User: The target is a bacterial GIY-YIG domain-containing protein: MNKSSYVYILASGLNGTLYVGVTSNLIKRVWQHREGLADGFSKQYGVKNLVWYEVHAEIAEAIRREKQIKKWDRRWKLELIQKSNPRWLDLYADITS

The starting binder is a nanobody: EVQLVESGGGLVQPGRSLTLSCAASGSITSNNMMGWYRQAPGKQRELVAAIHRDDTIYADSVKGRFTISRDNAKNSIYLQMNSLRPEDTALYYCARIDFYRGWKYYWGQGTQVTVSS

Co-folded model of the target and the binder:
Amino acid sequence: MNKSSYVYILASGLNGTLYVGVTSNLIKRVWQHREGLADGFSKQYGVKNLVWYEVHAEIAEAIRREKQIKKWDRRWKLELIQKSNPRWLDLYADITS
Amino acid sequence: EVQLVESGGGLVQPGRSLTLSCAASGSITSNNMMGWYRQAPGKQRELVAAIHRDDTIYADSVKGRFTISRDNAKNSIYLQMNSLRPEDTALYYCARIDFYRGWKYYWGQGTQVTVSS
Repeated sequence: MNKSSYVYILASGLNGTLYVGVTSNLIKRVWQHREGLADGFSKQYGVKNLVWYEVHAEIAEAIRREKQIKKWDRRWKLELIQKSNPRWLDLYADITS
Repeated sequence: EVQLVESGGGLVQPGRSLTLSCAASGSITSNNMMGWYRQAPGKQRELVAAIHRDDTIYADSVKGRFTISRDNAKNSIYLQMNSLRPEDTALYYCARIDFYRGWKYYWGQGTQVTVSS
């Protein structure tokens, strides 16, 4: 079975504080963030909404991409989100359906 | 309407084990996110363990000691609590978590677990 890897962006709300991460299990990882179990920064700043993600076939590619995105100025991260999710909707319901 | 009823709480000595059960009056499936939360006196309710499909998450304080499981045929979830400590003393709640139009939590009434010598 092919196991996908994901690069994702969480936000505290519309145009809010951002967190960039990588995981092999997006549903579980976002759930952990939501419950305050994944990262002190996301817990402290209420960074819980899944606003963007990208699927990769290989974990090494996902890690490289996540590191690339983390280095971007905020405006580039915003452009990435706004291109596919201009309303900044929480995508969690879509990935759990 | 789903009602959640917890059972299995009690008074136990440190180091002992308990199993909590949560029976749902409506059908639950592996796609329902279910969990156990607890609230100690003077503290906020906190996640203990949760299950969705084959994925589980645990609070750090219980990892390795507690195990959540689900039996869809019995419409129930369980919490096996081993190596209990006084700090595990709390009212334990079963929860169903839905994501339709945001995160929604549905709670049982709770079962008391007291760990004391």

Where does it sit?

Reply: On a mostly helical patch that includes the target's K28, W31, E35, Y92 and T96. Numbering runs sequentially along each chain, without an antibody scheme. All structures here are modeled, and all binding outcomes are predictions rather than measurements.

User: My colleague thinks the binder swap W103M weakens binding. Is that true?

Reply: Yes, it is predicted to. In CDR3, W103 lies against the target's W31, R34 and Y92. Methionine yields no reliable pose, so its contacts are unknown, but it probably cannot replace the broad ring.

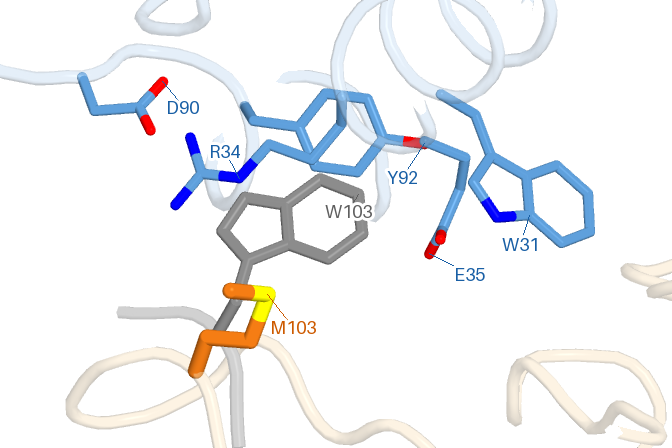
W103M overlaid on the earlier pose near target W31, R34 and Y92, with the old side chain gray, the new one orange and target residues blue. Each close-up shows one of several predicted models, with close polar atoms joined by dashes; some don't hold up in repeat predictions, and the text doesn't count them.

User: If M33Y were the only difference, would binding stay the same?

Reply: No, predicted binding decreases. M33 in CDR1 rests on target W31, and with tyrosine the binder cannot be placed with confidence. A rigid ring may be too bulky here.

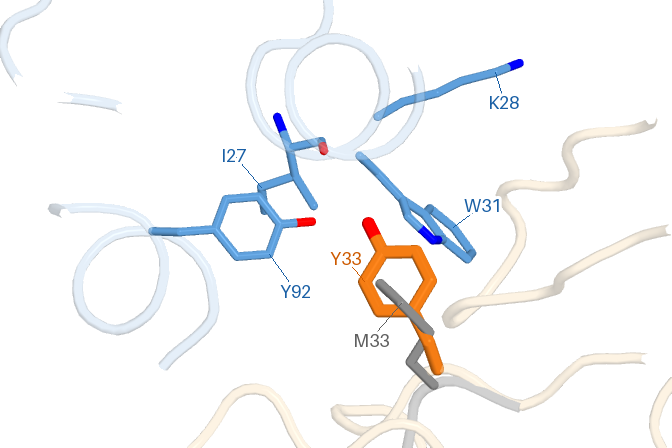
M33Y overlaid on the earlier pose, near target W31 and Y92.

User: Tell me plainly whether T56W helps or harms.

Reply: Neither, really, in the prediction. T56 in CDR2 hydrogen-bonds to target K28 through its backbone, while tryptophan only grazes that lysine. The starting sequence remains the working design.

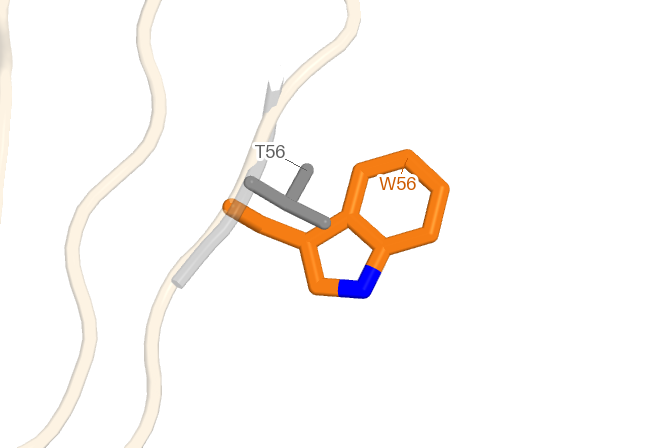
T56W, with no target residue close enough to draw.

User: Tag D55I as better, worse or tie.

Reply: Better, as modeled. D55 in CDR2 hydrogen-bonds to target N25 and leans on K28. Isoleucine gives up that bond but nestles against I27, K28 and W31, suggesting that nonpolar contact is worth more here. D55I joins the working design.

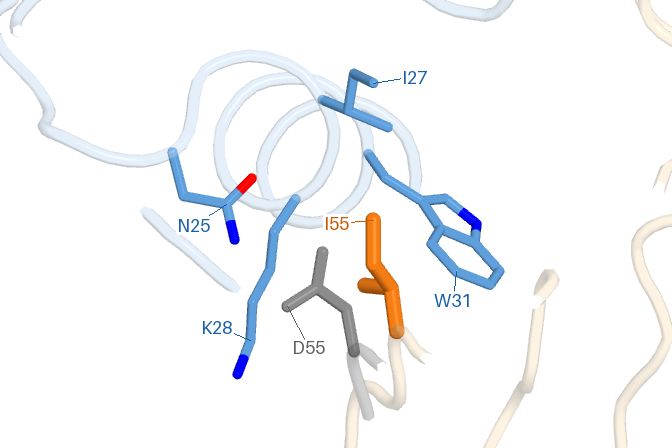
D55I beside target N25, I27, K28 and W31.

User: Is I57N predicted to bind more strongly?

Reply: No, it appears to bind far more weakly. In the working design, I57 of CDR2 spans the target's K28, W31, Q32, E35 and L37. Asparagine leaves the pose uncertain, and its polar amide is probably a poor cover for that surface.

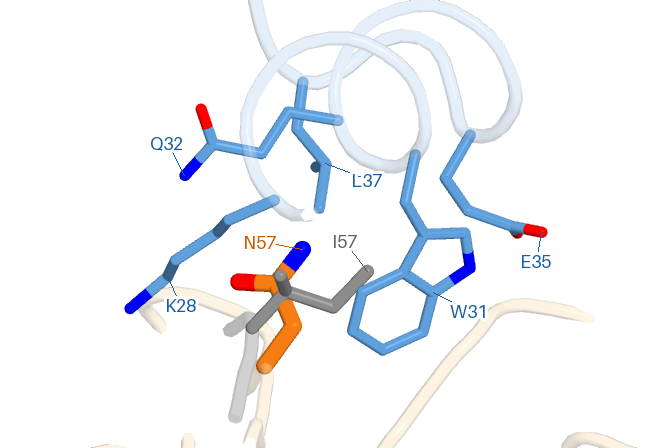
I57N among target K28, W31, Q32, E35 and L37.

User: My colleague expects R101S to bind more poorly. Do you agree?

Reply: No, it is predicted to bind more strongly. Neither arginine nor serine at this CDR3 position keeps a consistent contact with the target, so the contacts do not explain the gain. The working design becomes D55I/R101S.

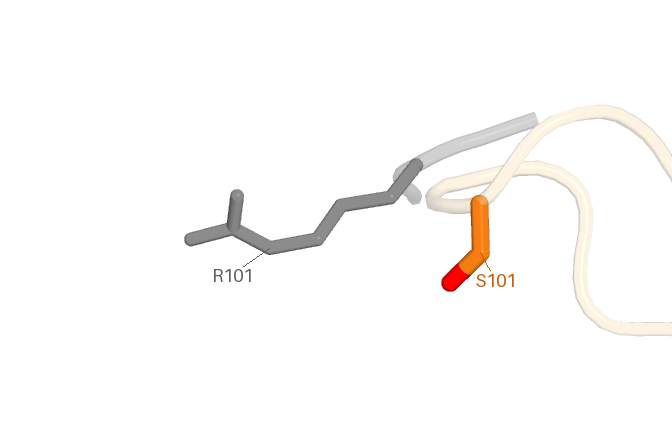
R101S, with no target residue near enough to show.

User: Would W103Q alone leave binding unchanged?

Reply: No, computed binding falls sharply. W103 contacts the target's W31, R34 and Y92 and here also hydrogen-bonds to D90. Glutamine offers only a hydrogen bond to R34. Elsewhere, binder H52 and R53 gain bonds to the target backbone, I57 loses target E35, and F99 trades target T96 for R34. The new contacts apparently cannot make up for the ring.

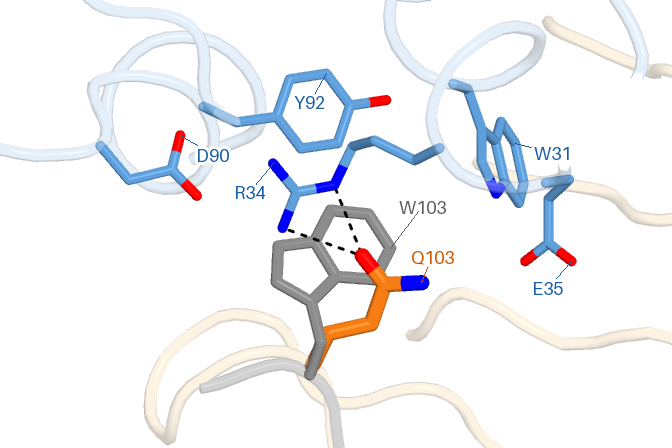
W103Q near target W31, R34, D90 and Y92.

User: Does M33I help or harm?

Reply: It harms predicted binding greatly. Both side chains touch target W31, but with isoleucine, binder W103 loses W31 and F99 loses target T96, although binder H52 gains target Y92. Branching near the backbone may disturb the neighboring rings.

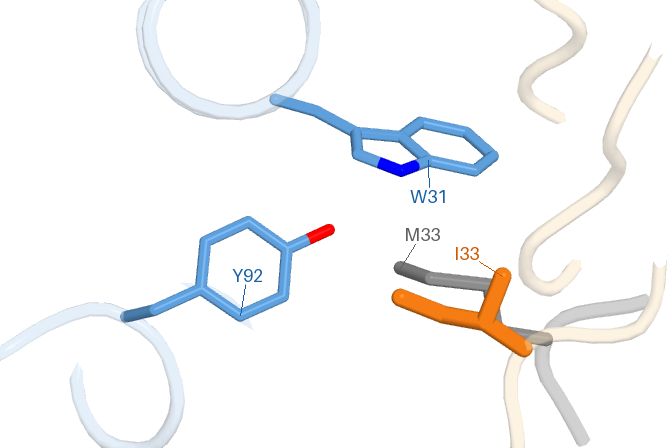
M33I beside target W31 and Y92.

User: Better, worse or tie for I55Y?

Reply: Worse, by a large predicted margin. Tyrosine keeps isoleucine's contacts with target I27 and W31 but loses K28. Taken with the aspartate result, this suggests a spot suited to a compact, nonpolar side chain.

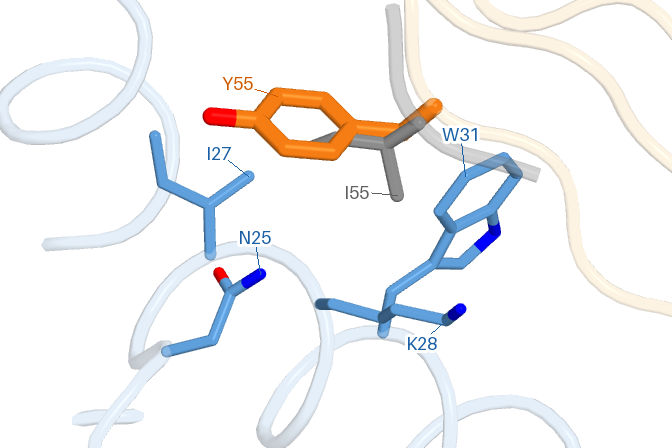
I55Y near target I27, K28 and W31.

User: Is M33K predicted to bind more strongly?

Reply: No, it appears comparable, so M33 stays. Lysine keeps the contact with target W31 and also reaches Y92, hydrogen-bonding to it. Like methionine it is long, flexible and unbranched, which may be why it fits where tyrosine and isoleucine do not.

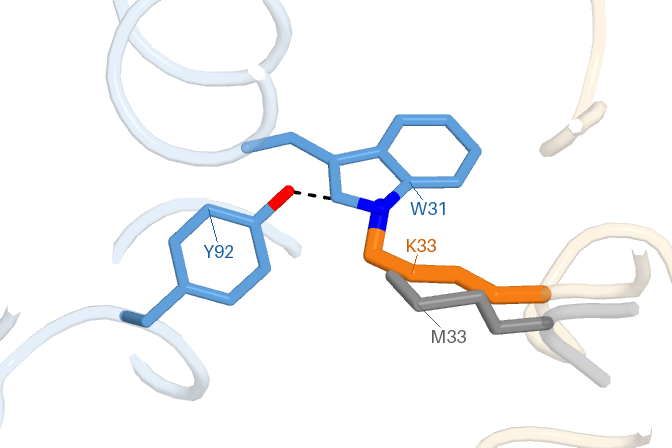
M33K beside target W31 and Y92.

User: Is F99L weaker, as my colleague suspects?

Reply: Yes, the prediction agrees. F99 in CDR3 sits against the target's Y92, A93 and T96. Leucine reaches the same residues, so the contacts alone give no explanation. A flat ring may simply cover them better.

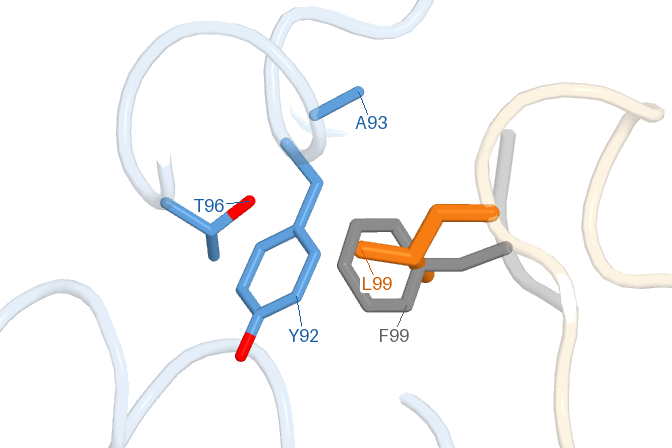
F99L near target Y92, A93 and T96.

User: With F99E as the only difference, would binding hold steady?

Reply: No, it is expected to drop steeply. Glutamate still touches target Y92 and A93, and replaces packing against T96 with a hydrogen bond. Partly burying a negative charge probably costs more than that bond returns.

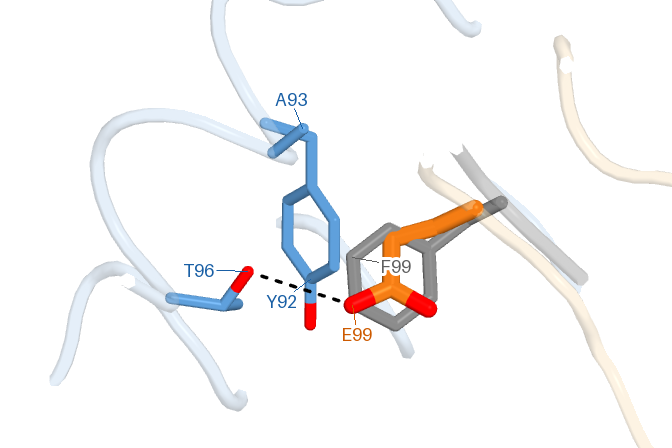
F99E near target Y92, A93 and T96.

User: Plainly, does H52F help or harm?

Reply: It helps, as modeled. H52 in CDR2 touches target W31 and T96. Phenylalanine keeps both and adds I27, while binder R53 settles against T96. A larger, less polar ring seems to suit this hydrophobic patch. The working design becomes H52F/D55I/R101S.

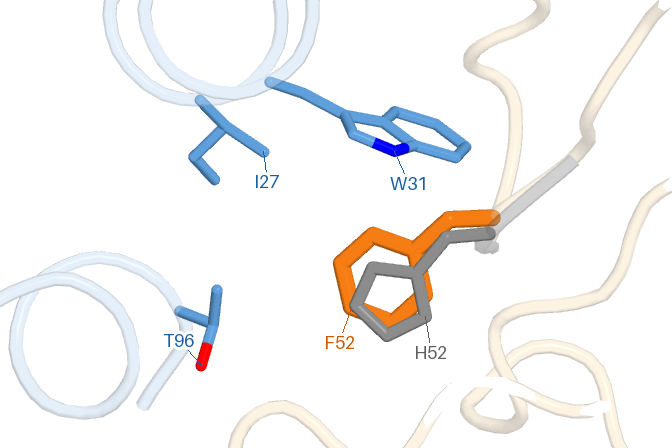
H52F among target I27, W31 and T96.

User: Tag W103L as better, worse or tie.

Reply: Far worse, by prediction. Tryptophan bridges the target's W31, R34 and Y92 and bonds to D90, whereas leucine gives no dependable pose. As with methionine, being nonpolar does not seem to be enough.

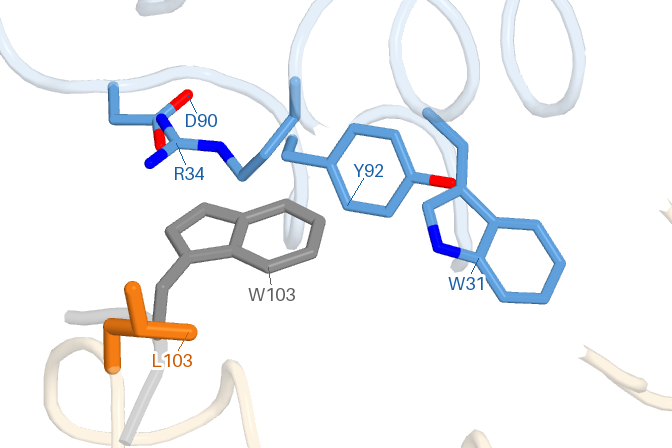
W103L overlaid on the earlier pose, near target W31, R34, D90 and Y92.

User: Is Y100L predicted to bind more strongly?

Reply: No, it appears comparable, so Y100 stays. Either residue at this CDR3 position touches target A93. Binder F99 loses its own contact with A93, at no evident cost.

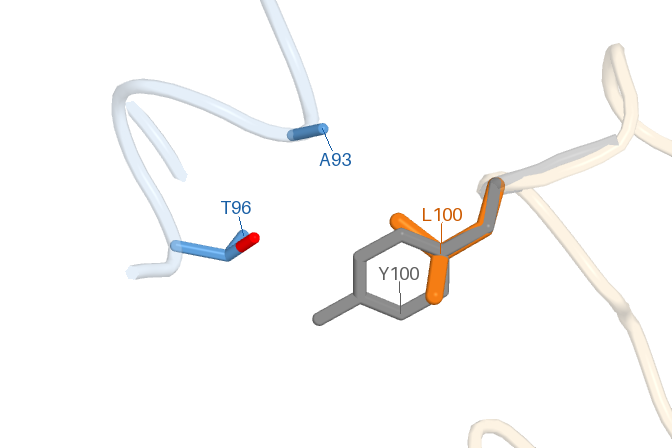
Y100L near target A93 and T96.

User: My colleague thinks F99R binds more poorly. What is your opinion?

Reply: No, predicted binding is comparable, and F99 stays. Arginine keeps the contacts with target Y92, A93 and T96 and hydrogen-bonds to T96. Its long chain and flat tip may mimic the ring better than leucine or glutamate can. Other contacts shift too: binder I97, for example, gains target W31 while I55 loses it.

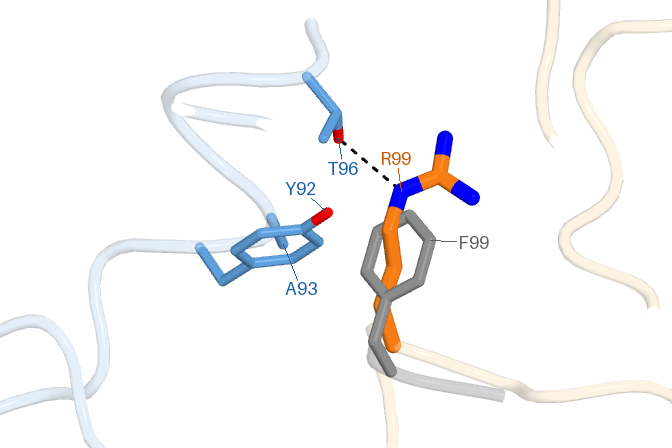
F99R near target Y92, A93 and T96.

User: If Y100R were the only swap, would binding remain the same?

Reply: Yes, about the same in the prediction, so it is not kept. Tyrosine rests on target A93, while arginine only brushes A93 and T96. This position seems to contribute little.

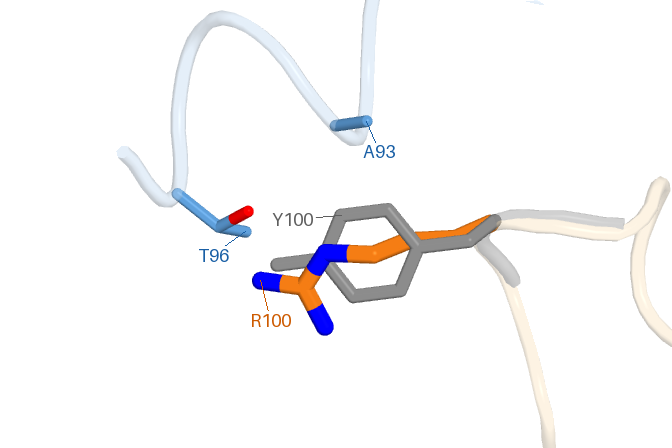
Y100R near target A93 and T96.

User: Which design is best overall?

Reply: H52F/D55I/R101S, predicted to bind far better than the start: EVQLVESGGGLVQPGRSLTLSCAASGSITSNNMMGWYRQAPGKQRELVAAIFRDITIYADSVKGRFTISRDNAKNSIYLQMNSLRPEDTALYYCARIDFYSGWKYYWGQGTQVTVSS

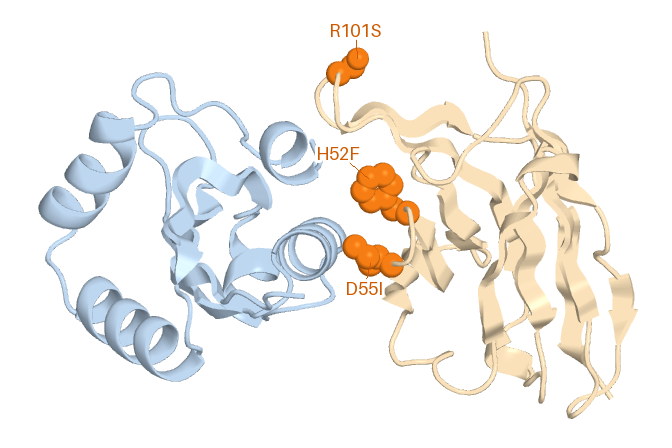
The final complex, with the target pale blue, the binder pale orange and the H52F/D55I/R101S side chains as orange spheres.

User: What does this target want from a binder?

Reply: The predictions favor nonpolar cover around target W31. On the binder, that means tryptophan at 103, phenylalanine at 52, isoleucine at 55 and 57, and a flexible, unbranched chain at 33. Position 99 takes phenylalanine or arginine against target Y92 and T96. Serine is favored over arginine at 101, while 56 and 100 tolerate the swaps tried. Binder Y37 and Y105 hydrogen-bond to target E35, though no trial tests them.

The predictions disfavor smaller residues at 103, tyrosine or isoleucine at 33, aspartate or tyrosine at 55, asparagine at 57, and leucine or especially glutamate at 99.